The target is dUTP pyrophosphatase from Halodesulfurarchaeum.

Target sequence: MFRSGAFVADQLDGIDAEQVQPNGVDLRLEAVLEPVGTGRITRDGKAIADRDQVESVAIGPEDREGYRLAPGGYILQYAETVSIPEEHVGFVLPRSSLMRNGAMLNTAVWDAGYSGRGEGLLQVHNEIELERGARVAQLVLAAADHEGTYDGSYQGERLDRA

Starting minibinder sequence: QEYVDSDGPSAFFFNAVHLLEEIRAGEGDYPEAYKEAVRSNLRVMIALASMPGSPWRTPETEEAYEKAKALLQ

Modelled complex:
């Protein structure tokens, strides 16, 4: 059904032991993007709006590298490379500390066969500071039947980053 | 009021229920878009917790699980 944290960890690169939880792996923040301009979705196509990278700033009393986010919509980029195995579906669940600070990361579904460094939508309703590398989500895997594997436009996204 | 201190999926479950109970009681002034985001994620958690063998429906979370279903009726 739902797999152990150790099983989930085997599907990821670039994780530390502290990220491994009983039934999932915490995902770390790498970068924050802000959509600019207009995207468009039609019955037979899509155009994804351009995204600017939010500049990092010093945050908190120790001047850590992070992001100070005013209310708005943001794309969080996760640091880990994931490969969702056959016969599984991935769920990326928000950490509750975001909610306690007036922000909400949308739960995402990642299909069997997806490989890449994923992204998530963060809704910010009260200013929040996020350190680069902070744990912001948890990936869990459930056993699931499927007829095919991920063949979408995001396959392999951000893997060639040096 | 008491939020659960951990950050795993069970903690989100408890803390979302607690937040929605505050809202229903008239405590806190939250934007409607934020409240809907919380409800939406809680519905996902209920669905996951309702699956056979779910690690997030336990004796410890059972009361919060039942409250969550009632809050979203």

All structures here are models, and all binding effects are predicted by scoring their interfaces, not measured.

## Trial 1

Binder L20, in helix 1, has no lasting contact, while loop residue P31 grazes target H125. What does L20E/P31S do?

Result: The pair is predicted to strengthen binding and becomes the working design. S31 forms a backbone hydrogen bond with H125, perhaps because the loop is freer without proline. E20 makes no contact, but its contribution cannot be excluded.

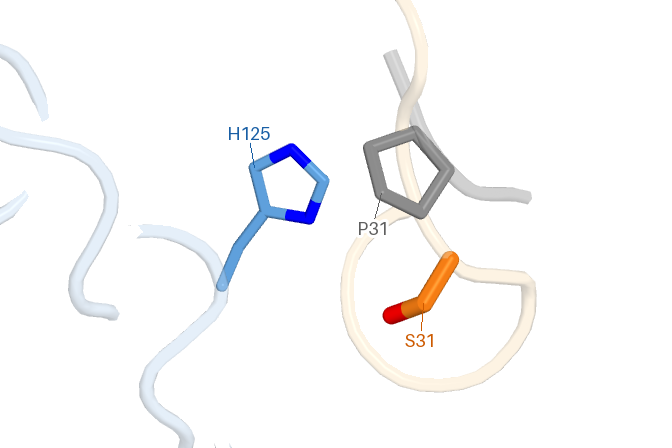
P31S beside target H125, with the old side chain gray, the new orange and target residues blue. Each close-up shows one of several predicted models, with close polar atoms joined by dashes; the text follows the consensus of the predictions, so the two can differ.

## Trial 2

Binder loop residue S6 has no regular partner, and V38, in helix 2, rests against target M104. How does S6D/V38G fare?

Result: It is predicted to be harmless but is not adopted. D6 finds no partner and G38 only brushes M104, suggesting that valine's contact contributes little.

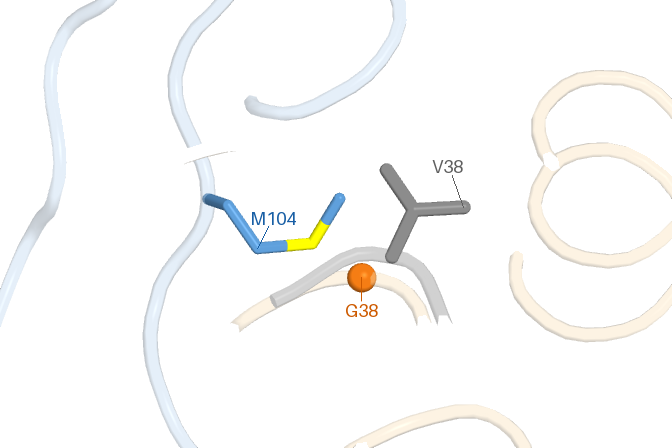
V38G with target M104.

## Trial 3

Binder loop residue D7 forms a salt bridge with target R95 and hydrogen bonds with S96 and S97. A33, in helix 2, grazes target Q123. What follows from D7R/A33S?

Result: The pair is predicted to be very harmful. S33 hydrogen-bonds to Q123, but R7 loses aspartate's bonds and puts positive charge near target R95 and R135, probably causing repulsion.

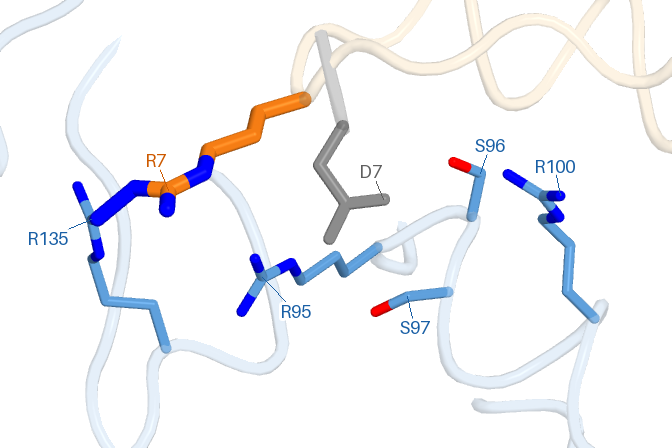
D7R with target R95, S96, S97, R100 and R135.

## Trial 4

Binder loop residue G8 skims target Q138, while F12, in helix 1, nestles among target P94, S96, M99 and M104. What about G8H/F12M?

Result: This design is far inferior by the score. H8 has no stable contact, and M12 touches target L93 instead. Vacating the ring's largely nonpolar site is a likely cost.

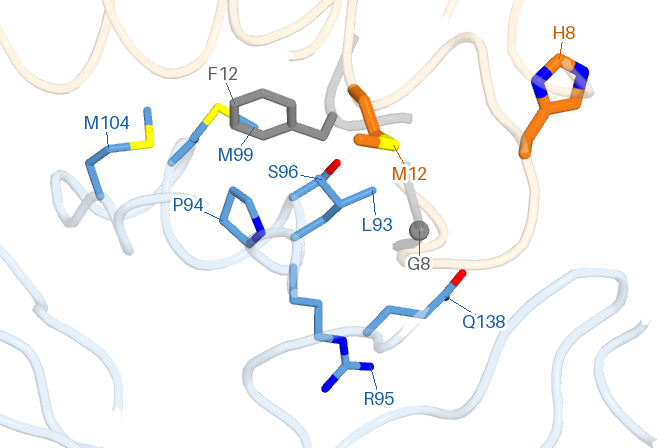
G8H/F12M with target L93, P94, S96, M99, M104 and Q138.

## Trial 5

Binder V38 lies against target M104. How does the larger side chain of V38L fare?

Result: Leucine is predicted to be helpful and joins the working design. It keeps the M104 contact, and binder M45 gains one with target L93. Since glycine was tolerated, leucine may fill space that valine leaves unused.

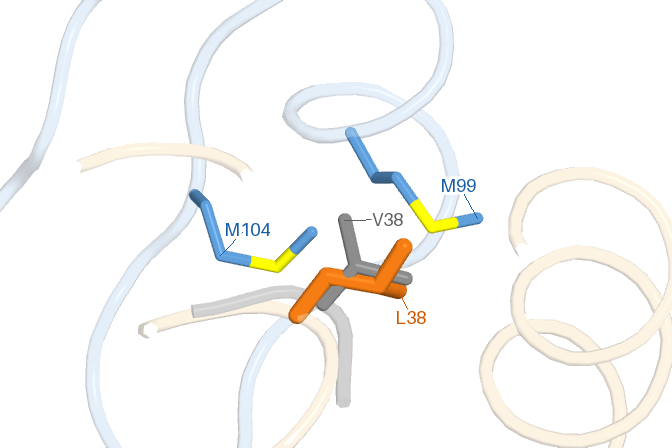
V38L with target M99 and M104.

## Trial 6

Binder D7 bonds with target R95, S96 and S97, and G8 lies lightly against target Q138. What does D7E/G8Y do?

Result: It is predicted to weaken binding greatly. E7 keeps the salt bridge and most hydrogen bonding, and Y8 reaches target P22. The longer acid or the loss of flexible glycine may distort the loop.

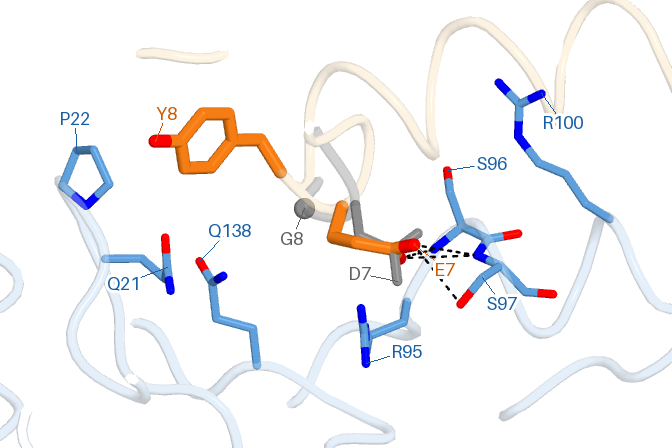
D7E/G8Y with target P22, R95, S96, S97 and Q138.

## Trial 7

Binder F12 sits among target P94, S96, M99 and M104, and S31 has a backbone hydrogen bond with target H125. How does F12Y/S31T compare?

Result: The pair is far inferior by the score. Y12 keeps the same neighbors, but T31 loses the bond. That loss, or a hydroxyl in nonpolar surroundings at position 12, could be responsible.

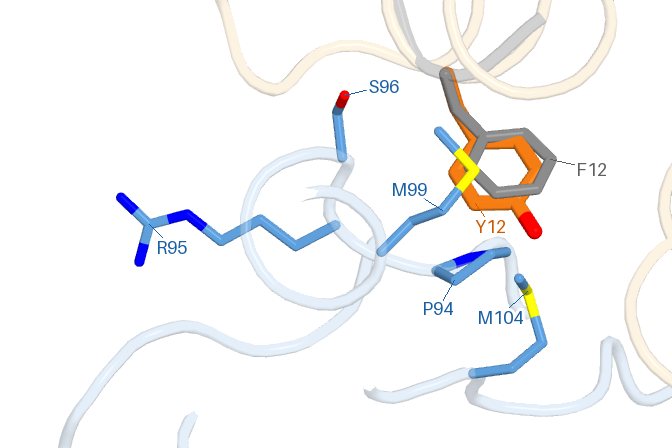
F12Y with target P94, S96, M99 and M104.

## Trial 8

Binder loop residue D5 touches target Q21, hydrogen-bonds to Q138 and lies near the like-charged D26. A16, in helix 1, meets target M99. What comes of D5N/A16V?

Result: The prediction is much weaker binding. N5 bonds to target R100 instead, and binder D7 loses some contact with target S96. V16 still meets M99, but its branched side chain may crowd it.

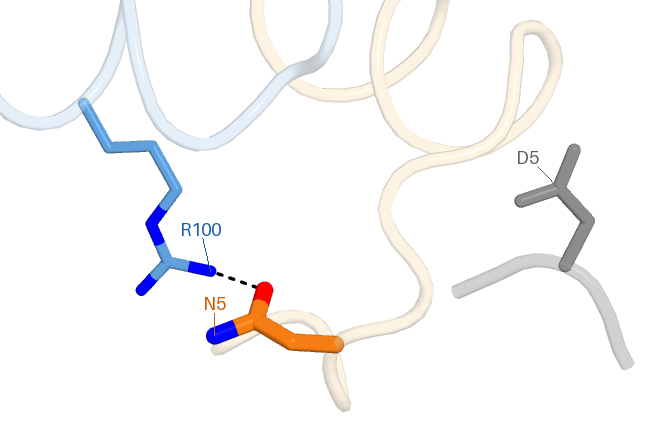
D5N with target R100, the old binder overlaid on the new pose.

## Trial 9

Binder P55, in the loop after helix 2, leans on target F2 and N23. What is the effect of P55D?

Result: It is predicted to be harmful. D55 leaves N23 and only grazes F2. Proline's rigid, nonpolar ring probably suits the aromatic F2 better than a charged group does.

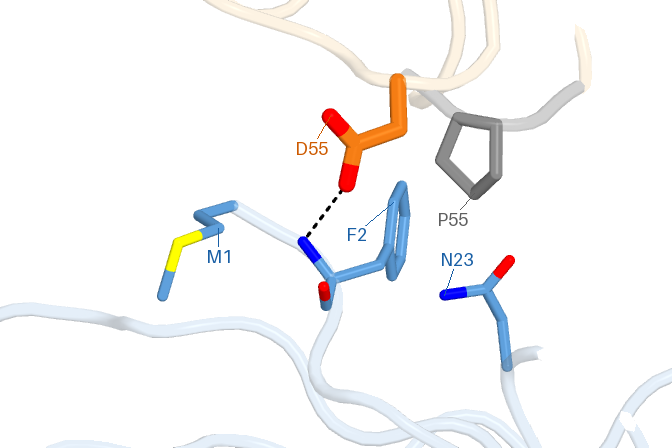
P55D with target M1, F2 and N23.

## Trial 10

Binder D5 contacts target Q21 and Q138, while L19, in helix 1, lies against target M99. How does D5E/L19A fare?

Result: It is inferior by the score. E5 has no lasting partner and A19 scarcely reaches M99, so lost hydrophobic contact may contribute.

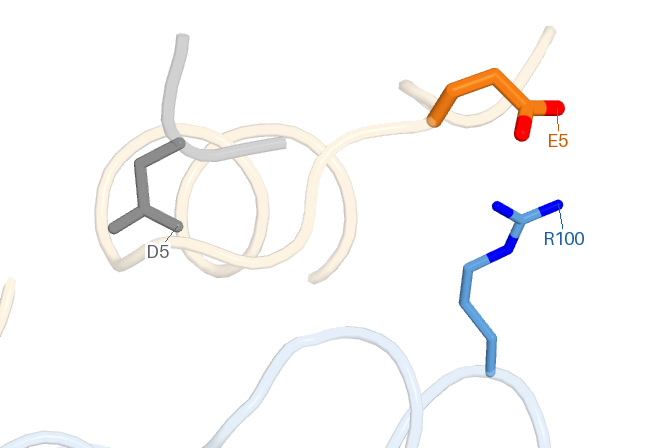
D5E with target R100, the old binder overlaid on the new pose.

## Trial 11

Binder loop residue M51 touches target F2. Does M51L matter?

Result: The swap is predicted to be harmless, though the working design keeps methionine. L51 also touches F2, suggesting that either hydrophobic side chain serves.

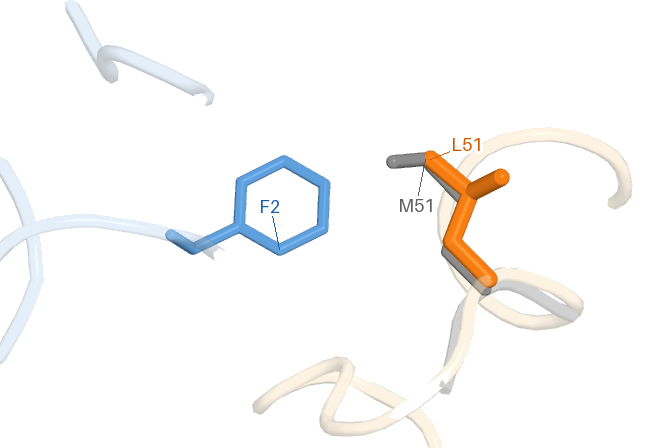
M51L with target F2.

## Trial 12

Binder A33 grazes target Q123, and loop residue S54 grazes target F2. What does A33N/S54I do?

Result: It is predicted to weaken binding sharply. N33 adds no real contact. I54 settles against F2, but binder V44, M45 and L48 lose target T107, L93 and F2, respectively, suggesting that helix 2 is displaced.

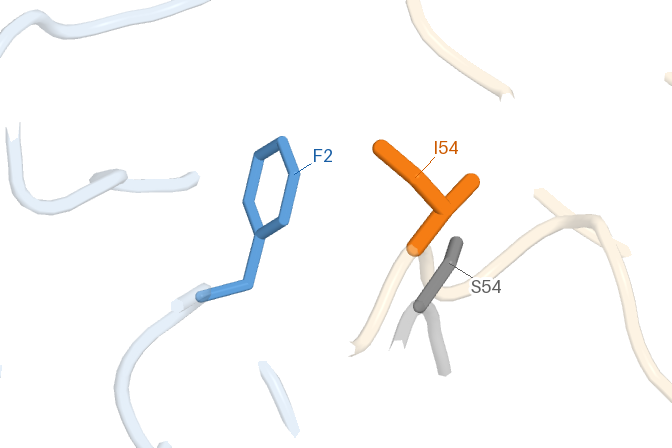
S54I with target F2.

## Trial 13

Binder A16 meets target M99. What happens with an aromatic ring here, in A16F?

Result: The mutation is predicted to be very harmful. Despite its size, F16 hardly touches M99. Together with the valine trial, this suggests room for only a small side chain.

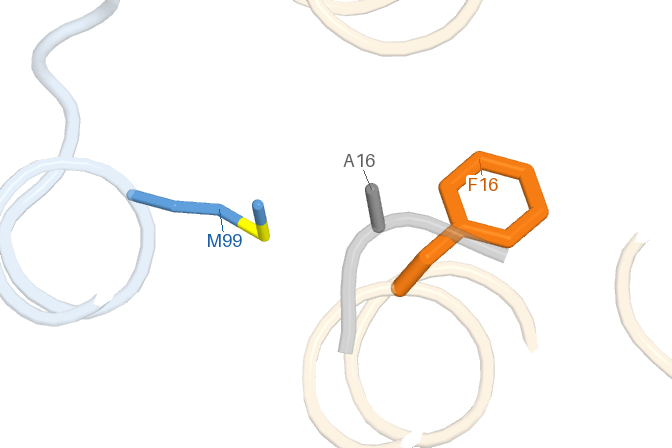
A16F with target M99.

## Trial 14

Binder D7 bonds with target R95, S96 and S97, while F12 contacts target P94, S96, M99 and M104. How does D7S/F12A compare?

Result: It is far inferior by the score. S7 bonds to target Q21 instead, and A12 retains only S96. Losing both the salt bridge and the ring's packing probably explains the drop.

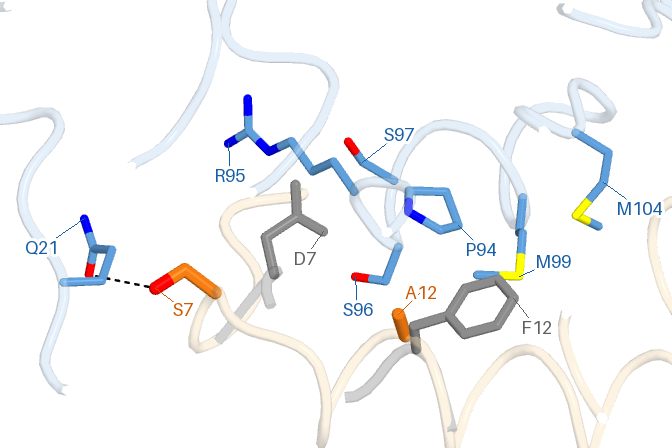
D7S/F12A with target Q21, P94, R95, S96, S97, M99 and M104.

## Trial 15

Binder D5 contacts target Q21 and Q138, and Y30, in the loop between the helices, rests on target H125. What about D5E/Y30R?

Result: The pair is predicted to weaken binding greatly. Neither new residue holds a contact, and binder D29 loses its backbone hydrogen bond with H125. D5E did less harm alongside L19A, hinting that the tyrosine matters.

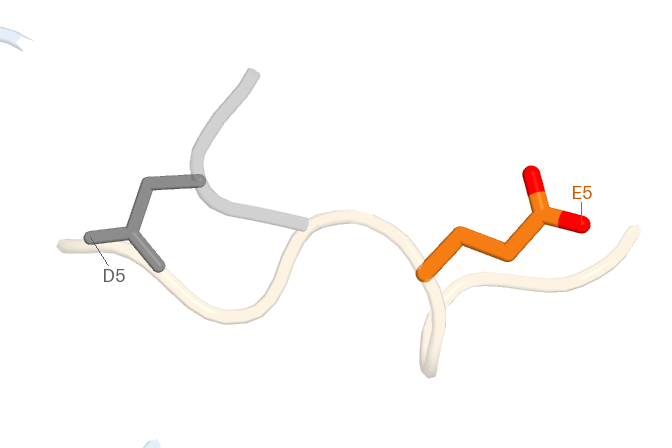
D5E, with the old binder overlaid on the new pose and no target residue near enough to draw.

## Trial 16

Neither binder S6, in the opening loop, nor F14, in helix 1, has a regular target partner. What does S6G/F14R do?

Result: The pair is superior by the score and enters the working design. G6 brushes target S96, R14 makes no contact, and binder Y3 gains target R100. Binder D5 loses its contacts, which thus seem dispensable, and leaves the like-charged target D26. The contacts do not clearly explain the gain.

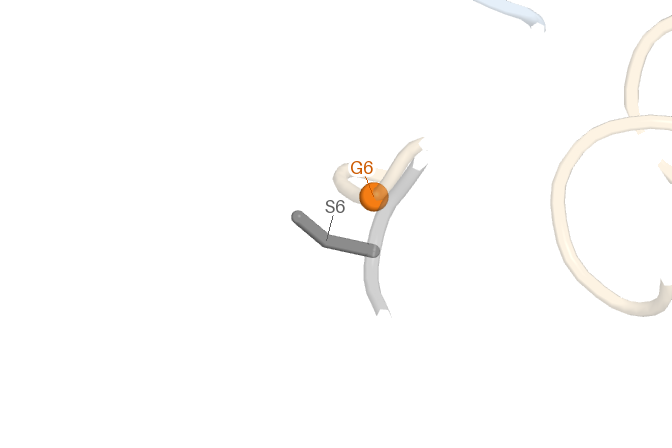
S6G, with no target residue near enough to draw.

## Trial 17

Binder loop residue Y3 lies against target R100, and D7 bonds with target R95, S96 and S97. How does Y3W/D7V fare?

Result: It is predicted to be harmful. W3 keeps R100, while V7 touches R95 but offers no salt bridge or side-chain hydrogen bonds, the likelier cost.

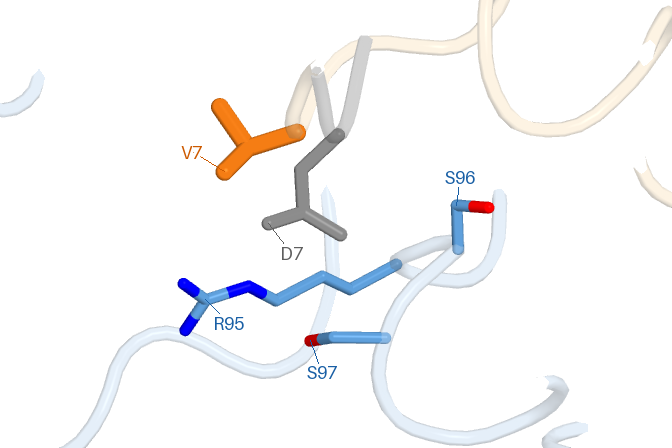
D7V with target R95, S96 and S97.

## Trial 18

Binder P55 leans on target F2 and N23. What is the effect of P55N?

Result: Asparagine is far inferior by the score. It hydrogen-bonds to N23 but loses F2. As with aspartate, a polar group seems a poor substitute for proline's packing and rigidity.

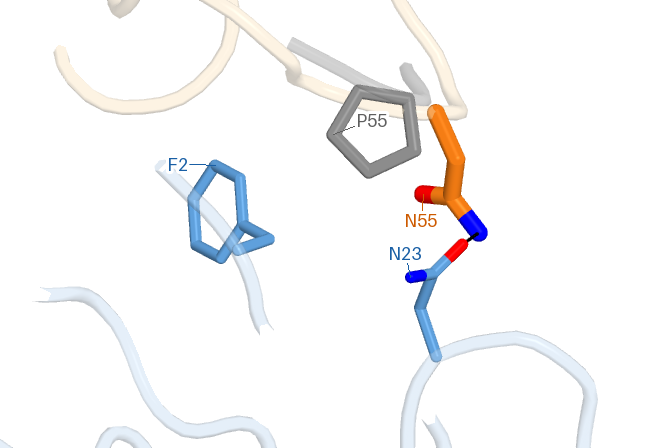
P55N with target F2 and N23.

## Trial 19

Binder Y3 rests against target R100, and A33 grazes target Q123. What follows from Y3L/A33F?

Result: The pair is predicted to weaken binding. F33 gains firmer contact with Q123, but L3 nearly loses R100. An aromatic ring may suit arginine's flat, charged group better than leucine does.

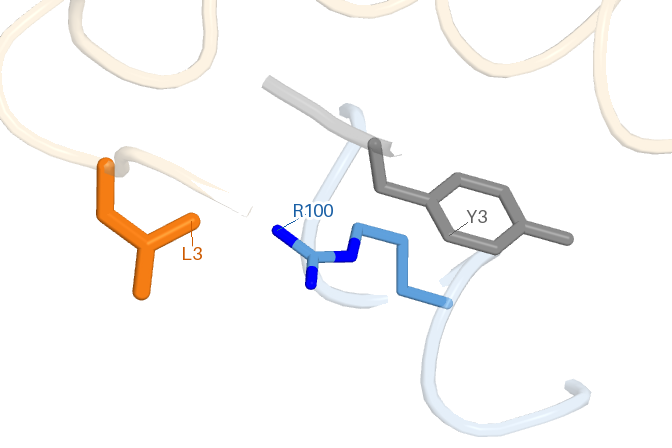
Y3L with target R100, the old binder overlaid on the new pose.

## What the target wants

The best design carries S6G/F14R/L20E/P31S/V38L. It is far superior to the start by the score, and its interface is modelled with confidence.

Final sequence: QEYVDGDGPSAFFRNAVHLEEEIRAGEGDYSEAYKEALRSNLRVMIALASMPGSPWRTPETEEAYEKAKALLQ

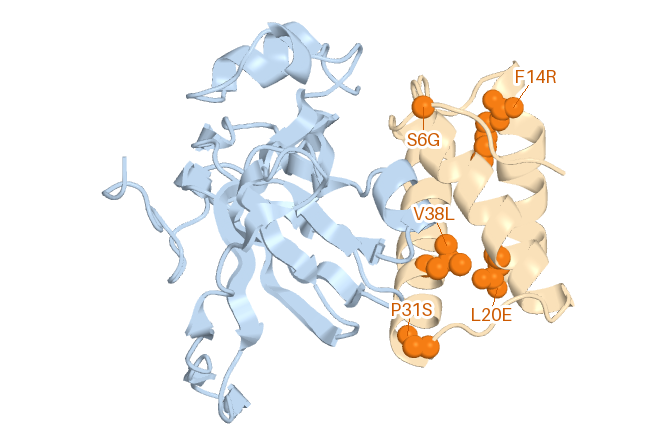
The final complex, with the target pale blue, the binder pale orange and changed side chains as orange spheres.

The predictions favor aspartate at binder position 7, facing target R95, S96 and S97, with glycine beside it at 8. Around target M99 and M104, they favor the binder's phenylalanine at 12, small alanine at 16 and leucines at 19 and 38. Binder Y3 suits target R100, while binder Y30 and S31 suit target H125. At target F2, they favor proline at binder position 55 and accept methionine or leucine at 51.

Binder Y34 and N41, which hydrogen-bond to target M99 and T107 respectively, also carry the modelled interface, as do L48 and W56 at target F2, but none was varied.

The predictions argue against positive charge at binder position 7, bulk at 16 or 54, polar replacements at 55 and alternatives to phenylalanine at 12. Only the preferences at 16, 38, 51 and 55 were tested by single mutations, so the others are less certain.